Scientist: An arginine on a target helix sits amid exposed hydrophobic side chains and acidic residues. The target is an Spx/MgsR family RNA polymerase-binding regulatory protein from the PVC group.

Target sequence: MDSTLYVIDHCTTCKKGVEFLKVHNIGYKKVSLKEKAPTLLELSSMLEFVKGDVKKLFNTSGLLYKEMNLKDKLMSMSQDEKLILLSREGMLVKRPFLLTKKGGLVGFKEKEWSSLLQSLLK

Starting nanobody, numbered sequentially: QVQLQESGGGLVQPGGSLRLSCAASGSNFKIVEIGWYRQAPGKQREQVATIIVGVYKKYADSVKGRFTISRDNAKNTVYLQMNSLKPEDTAVYYCNAVRLISRGIEEESWGQGTQVTVSS

Modelled complex:
């Protein structure tokens, strides 16, 4: 009940994340990034889970990221500005974006997701 | 604390143009988002155009191609150039600014609003 999964419809990696949670009977709230970006607090928590590497929170392969030339612009932005930007445009957020009481993950990697699951079930 | 003063509203014919200005003042402000919202009678307030962290301009679909948001070099004034105005654009237009107080805590400031009326 405490887990939140941010996704985009018709995203294959997002579907892998959804299936992983379903197969393991993990309850979660699903949120569409097209409708709502993660809050600043959620992004701040995820930033800690990715050990301060804010670039991991960005959908760097996405069309909007490329159109804005964010690869170059992020270097001149503060961390707070980067999180504000992500909180205002969900299409820039790396997905699937999973927050749980025991940790958070961006992108689907089965090994990382399995480790988090073990923490949740203890 | 941020104080916002709008100007430039008025009565205009369909197809006409107006330019709204929003001057931001106050001590110590670091504005991370600034822009324009509007509210027509009986409707919810809606976003029109905002500048986010100085790098991203976001427009409502209903105004894309007709409205342009811009910022003065001094960084304390934003403008909304409104072209090809329609009766549906009639509303009170509010300037809105968001300042980041601390991580996860934002402070919004609103202007008093300026009336735009598009009528033949």
């Amino acid at each position: 009940m405490d887990s939140t999964l941010y996704v985009i419809d018709h995203c294959t990696t997002c579907k892998k994340g959804v299936e992983f949670l379903k197969v393991h009977n993990i309850g979660y709230k699903k949120v569409s990034l097209k409708e709502k970006a993660p809050t600043l607090l959620e992004l701040s928590s995820m930033l800690e889970f990715v050990k301060g590497d804010v670039k991991k929170l960005f959908n760097t392969s996405g069309l909007l990221y490329k159109e804005m030339n964010l690869k170059d612009k992020l270097m001149s932005m503060s961390q707070d500005e980067k999180l504000i930007l992500l909180s205002r445009e969900g299409m820039l957020v790396k997905r699937p974006f999973l927050l749980t009481k025991k940790g958070g993950l961006v992108g689907f990697k089965e090994k990382e997701w399995s480790s988090l699951l073990q923490s949740l079930l203890k | 604390q941020v104080q916002l003063q709008e100007s430039g509203g008025g009565l205009v014919q369909p197809g006409g143009s107006l330019r709204l200005s929003c001057a931001a003042s106050g001590s110590n402000f670091k504005i991370v988002e600034i822009g324009w919202y509007r509210q027509a009678p009986g409707k919810q307030r809606e976003q029109v155009a905002t500048i986010i962290v100085g790098v991203y301009k976001k427009y409502a679909d209903s105004v894309k191609g007709r409205f342009t948001i811009s910022r003065d070099n001094a960084k304390n004034t934003v403008y909304l150039q409104m072209n090809s105005l329609k009766p549906e654009d009639t509303a009170v237009y509010y300037c809105n600014a968001v300042r980041l107080i601390s991580r996860g805590i934002e402070e919004e400031s609103w202007g008093q609003g300026t009336q735009v009326t598009v009528s033949s």

Colleague: That arginine is R88. Every structure and binding outcome here is a model prediction, so experiments might show something different.

Scientist: Take Y56G, V98A and G104A. The binder's Y56 packs against the target's M68, L85 and E89, hydrogen-bonding to E89; V98 grazes R88, and G104 grazes L40 and L41. What is the expected outcome?

Colleague: Probably greatly diminished binding, with no reliable placement on the target. Losing the aromatic ring is a plausible cause, though the changes aren't separated.

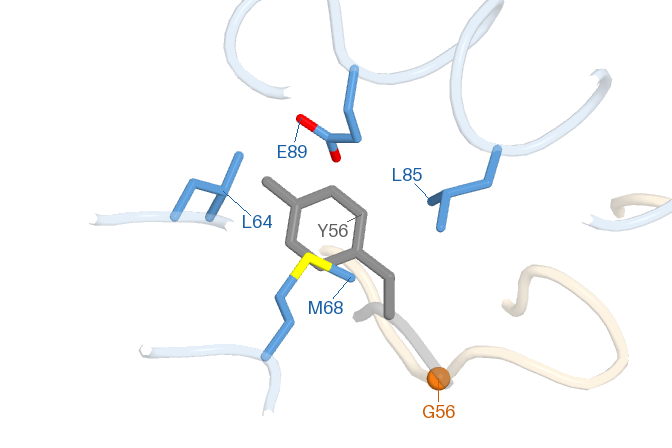
Y56G near target L64, M68, L85 and E89, with old side chains gray, new ones orange and target residues blue. Here and below, any dashes link polar atoms that lie close in one sampled model; a bond that most other predictions lack is treated as absent in the text.

Scientist: Do K30N, V32Y and G104V make a weaker binder? K30 brushes the target's S78 and E81, V32 rests on I84, and G104 skims L40 and L41.

Colleague: Yes, predicted to be much weaker. None of the replacements keeps steady contact, and the binder's I52 leaves target L85. Tyrosine may be too bulky beside I84.

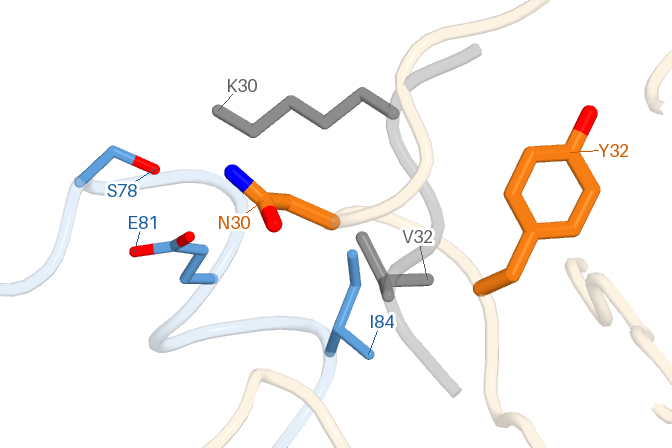
V32Y and K30N near target S78, E81 and I84.

Scientist: K57 makes no lasting target contact. True or false: K57P would outperform the parent sequence.

Colleague: False, it is predicted to underperform. Proline makes no lasting contact either, so the contacts don't explain it.

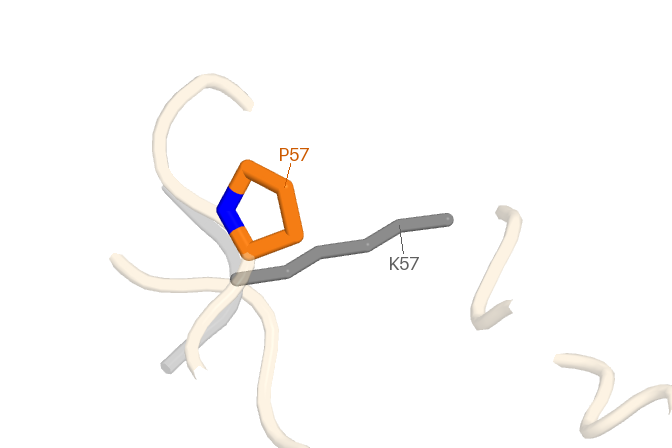
K57P, with no target residue close enough to draw.

Scientist: Briefly, what should G104M do, replacing the glycine that skims target L40 and L41?

Colleague: It is expected to enhance binding, and this design becomes the parent sequence. Methionine has no steady contact here, leaving the gain unexplained.

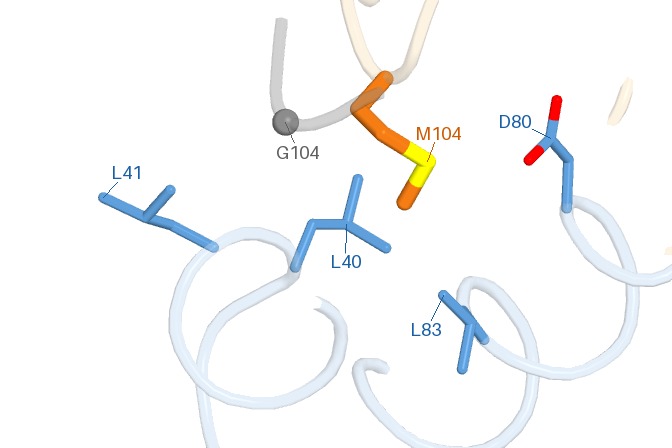
G104M near target L40, L41, D80 and L83.

Scientist: What is expected of E33L, V98S and L100R? E33 forms a salt bridge with the target's R88, V98 grazes it, and L100 packs against D80 and I84.

Colleague: Probably far poorer binding, and no dependable pose emerges. Removing R88's charge partner and putting a charge beside hydrophobic I84 could both hurt.

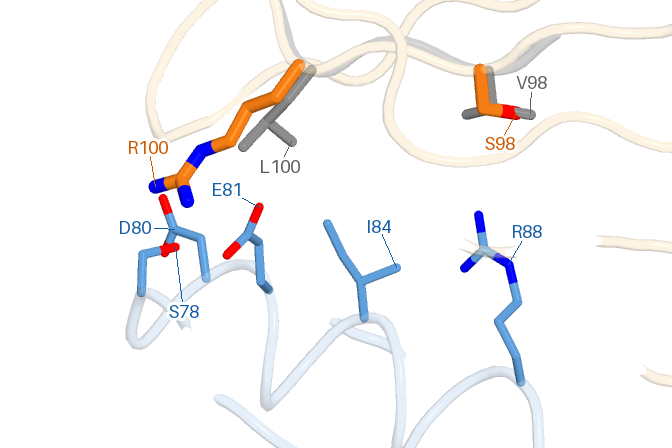
L100R and V98S, laid onto the earlier pose, near target S78, D80, E81, I84 and R88.

Scientist: Would K30Y, K58W and E106Y weaken binding? K30 now pairs with target E81. K58 pairs with E89 and hydrogen-bonds to R88's backbone, while E106 pairs with R88 and touches L40.

Colleague: Yes, greatly, in the prediction. Y30 hydrogen-bonds to E81 and Y106 lies against L40 and I84, but W58 has no stable contact. The aromatics apparently cannot make up for the lost salt bridges and packing lost elsewhere.

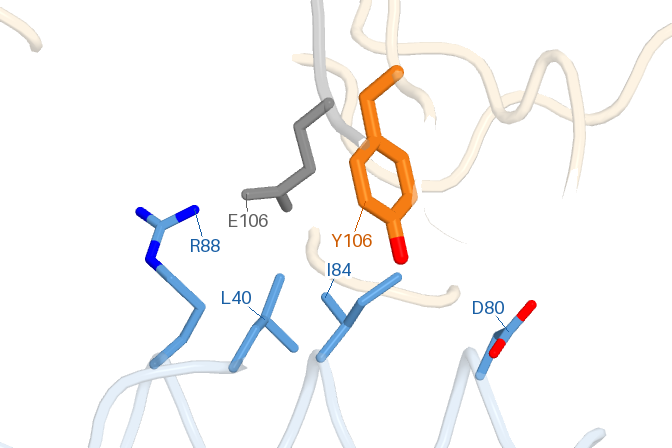
E106Y near target L40, D80, I84 and R88.

Scientist: V55 contacts target K73 and M77; Y56 contacts L64, M68, L85 and E89; K58 holds R88 and E89. True or false: V55Y, Y56F and K58S would beat the parent sequence.

Colleague: False, the modelled binding is far worse. F56 still finds hydrophobic partners but leaves E89, while Y55 and S58 make only glancing contact. Losing both polar links to E89 may contribute.

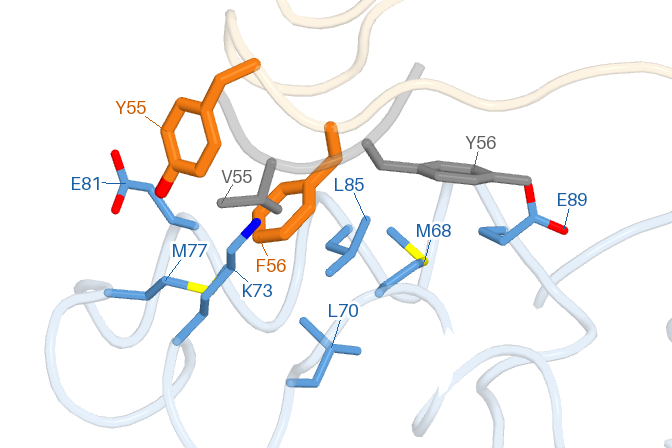
Y56F and V55Y near target M68, L70, K73, M77, E81, L85 and E89.

Scientist: What effect should V53G, K57P and R103G have? V53 packs against the target's M77, E81, I84 and L85; the other two currently lack steady contacts.

Colleague: They are expected to enhance binding, and all carry forward. G53 only brushes M77 and E81, and G103 stays free, but P57 meets target M68. The binder's V32 gains D80 and E81, and V55 gains a backbone hydrogen bond with K73, although Y56 loses L64 and its hydrogen bond to E89. Perhaps glycine lets CDR2 reseat, accommodating a proline that was unfavorable alone.

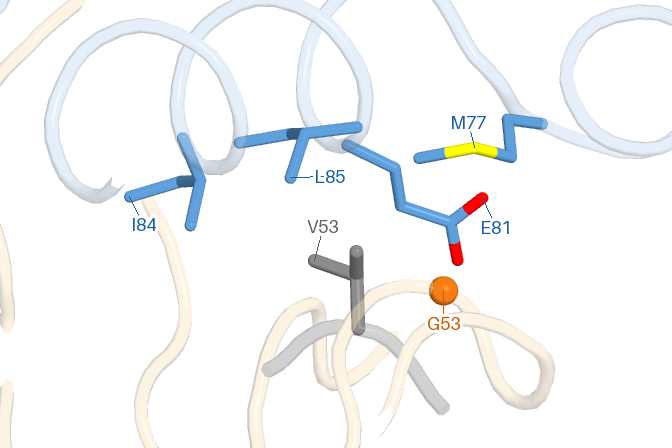
V53G near target M77, E81, I84 and L85.

Scientist: What is the expected outcome of V32I, Y56L and L100V? V32 touches target D80, E81 and I84; Y56 spans M68, L70, L85, E89 and L92; L100 touches D80 and I84.

Colleague: Probably sharply diminished binding. I32 keeps the same partners and V100 trades D80 for L40. L56 moves toward K73 and M77, giving up M68, E89 and L92. Hydrophobicity alone seems insufficient without matching shape.

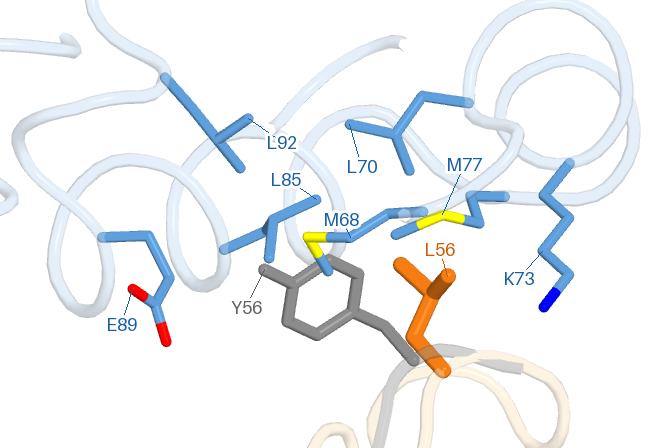
Y56L near target M68, L70, K73, M77, L85, E89 and L92.

Scientist: Do F29S, K30R and I101S make a weaker binder? Only K30 reaches the target, lightly, at E81.

Colleague: Not weaker, just about equivalent in the prediction, so the parent sequence stays. The serines make no steady contact. R30 pairs with target D80 and Y56 regains its hydrogen bond to E89, without evident net benefit.

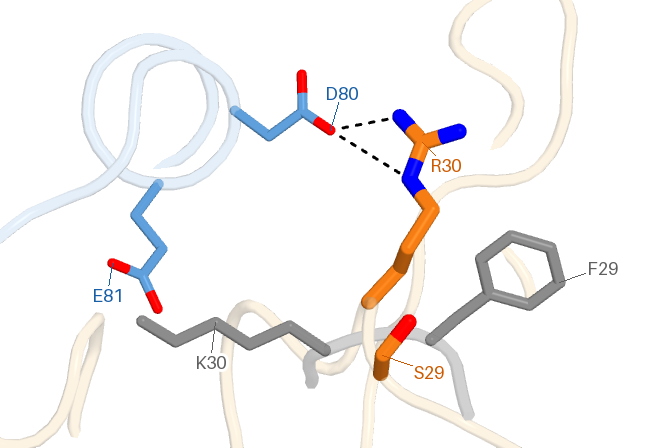
K30R and F29S near target D80 and E81.

Scientist: N28, F29 and E108 have no persistent target contacts. True or false: N28T, F29S and E108H would outperform the parent sequence.

Colleague: True, as modelled, and this is the new parent sequence. The replacements have no persistent contacts either, so the interface offers no explanation.

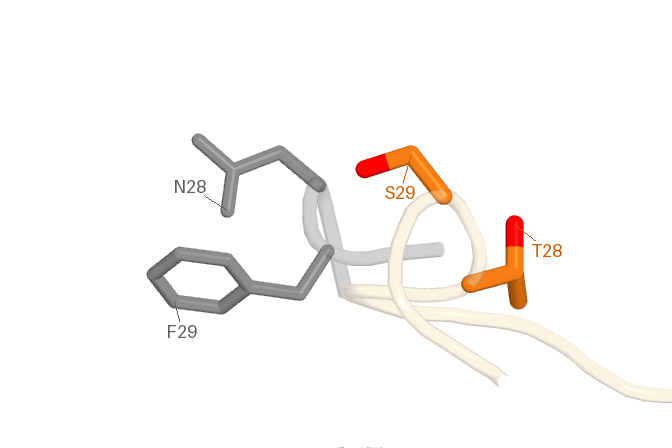
N28T and F29S, with the old binder laid onto the new pose and no target residue close enough to draw.

Scientist: And the effect of G53R, P57V and L100D? G53 skims target M77 and E81, P57 rests on M68, and L100 covers L40, D80 and I84.

Colleague: They are expected to diminish binding greatly. R53 gains a salt bridge with E81 and a hydrogen bond to S76's backbone, but V57 leaves M68 and V55 loses its hydrogen bond with K73. D100 also sits near the target's D80, where like charges probably repel.

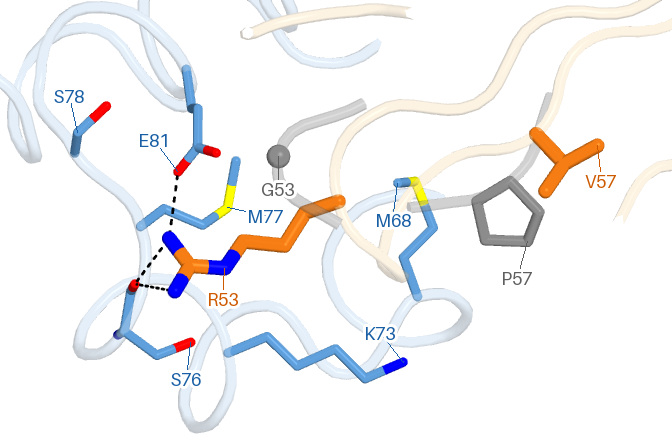
G53R and P57V near target M68, K73, S76, M77, S78 and E81.

Scientist: What is expected of G53Y, Y56G and G103V? G53 brushes target M77 and E81, Y56 covers the patch around M68 and L85, and G103 grazes L41.

Colleague: Probably much poorer binding. Y53 meets E81 and V103 meets S44, but G56 holds nothing, and neighboring V55 and P57 lose their packing on K73 and M68. That suggests the ring helps seat CDR2.

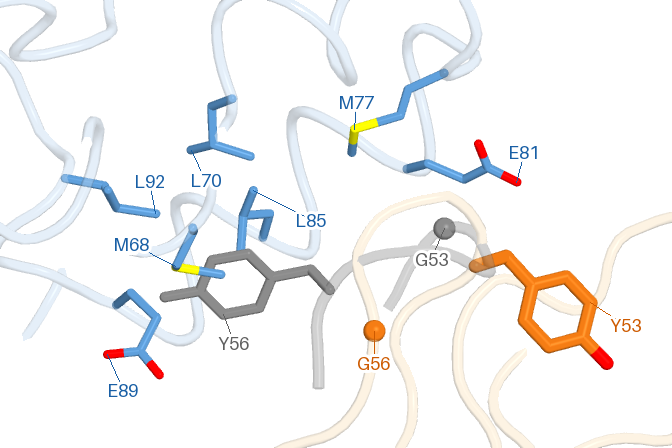
Y56G and G53Y near target M68, L70, M77, E81, L85, E89 and L92.

Scientist: Would I31L, L100I and E106A weaken it? I31 skims target E81, L100 covers L40, D80 and I84, and E106 touches L40 and I84 while pairing with R88.

Colleague: Yes, it is predicted to be weaker. L31 and I100 keep the same partners, whereas A106 only grazes L40. The lost salt bridge and packing are the likeliest cause.

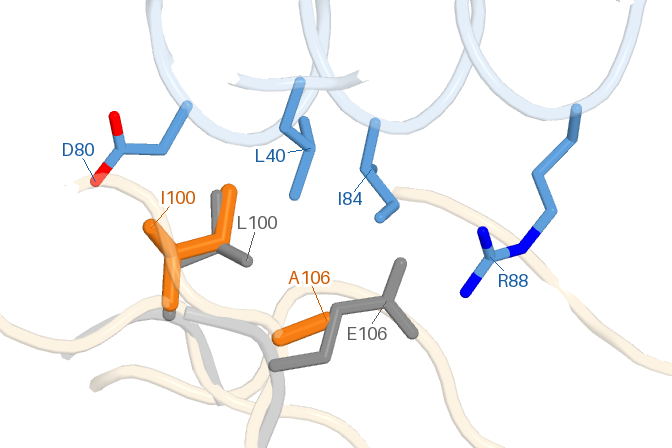
L100I and E106A near target L40, D80, I84 and R88.

Scientist: E33 and E106 both pair with target R88, and I52 packs against L85 and R88. True or false: E33D, I52L and E106V would beat the parent sequence.

Colleague: False, the predicted binding falls far short. D33 keeps its salt bridge and L52 adds E89, but V106 loses R88. The pose shifts, and Y56 leaves target L70, L85 and E89. A single short acid may position the binder less well than two glutamates.

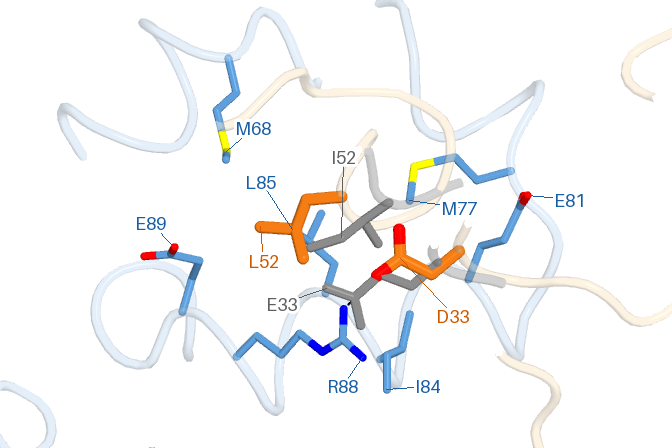
I52L and E33D near target M68, M77, E81, I84, L85, R88 and E89.

Scientist: What should I52V, K58I and G103P do? I52 lies against target L85 and R88, K58 pairs with E89, and G103 grazes L41.

Colleague: They are expected to have little effect, so the parent sequence stays. V52 packs against I84 and L85, I58 against R88, and P103 has no steady partner. New packing may offset the lost salt bridge.

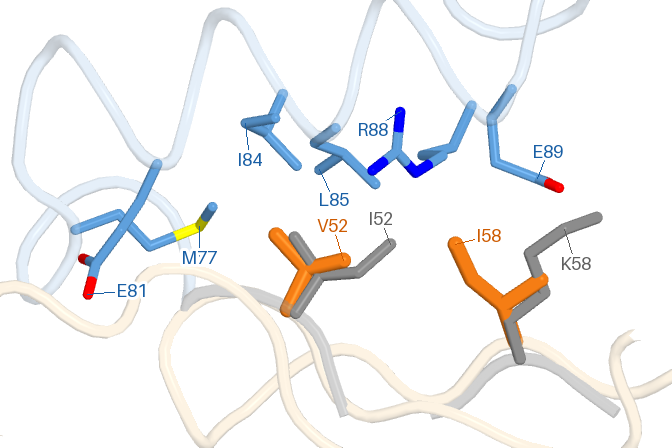
I52V and K58I near target M77, E81, I84, L85, R88 and E89.

Scientist: Which design is best overall?

Colleague: The one carrying N28T, F29S, V53G, K57P, R103G, G104M and E108H. Its predicted binding is far better than the start's, with a confidently modelled interface in which M104 now packs against target L40 and L83.

Its sequence: QVQLQESGGGLVQPGGSLRLSCAASGSTSKIVEIGWYRQAPGKQREQVATIIGGVYPKYADSVKGRFTISRDNAKNTVYLQMNSLKPEDTAVYYCNAVRLISGMIEEHSWGQGTQVTVSS

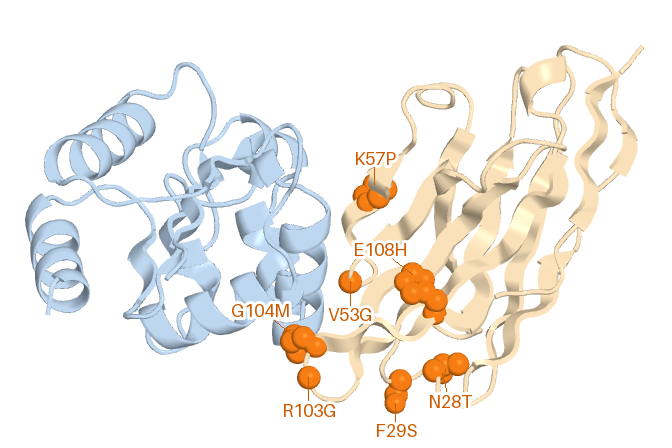
The final complex, with the target pale blue, the binder pale orange and side chains that differ from the start as orange spheres.

Scientist: So what does this target want?

Colleague: The predictions favor glutamates at binder positions 33 and 106 to pair with the target's R88, and tyrosine at 56 across its M68, L70, L85, E89 and L92. They favor aliphatic V32, I52 and L100 over the target's I84 and L85, with methionine at 104 beside L40. In CDR2, G53 and P57 fit together, with V55 against target K73. Lysine at 58 complements E89 but seems replaceable in some settings.

They argue against shrinking Y56, removing either glutamate, putting bulky residues at 32 or 53, or placing a charge at 100. Those warnings come from combined changes, so each remains an inference.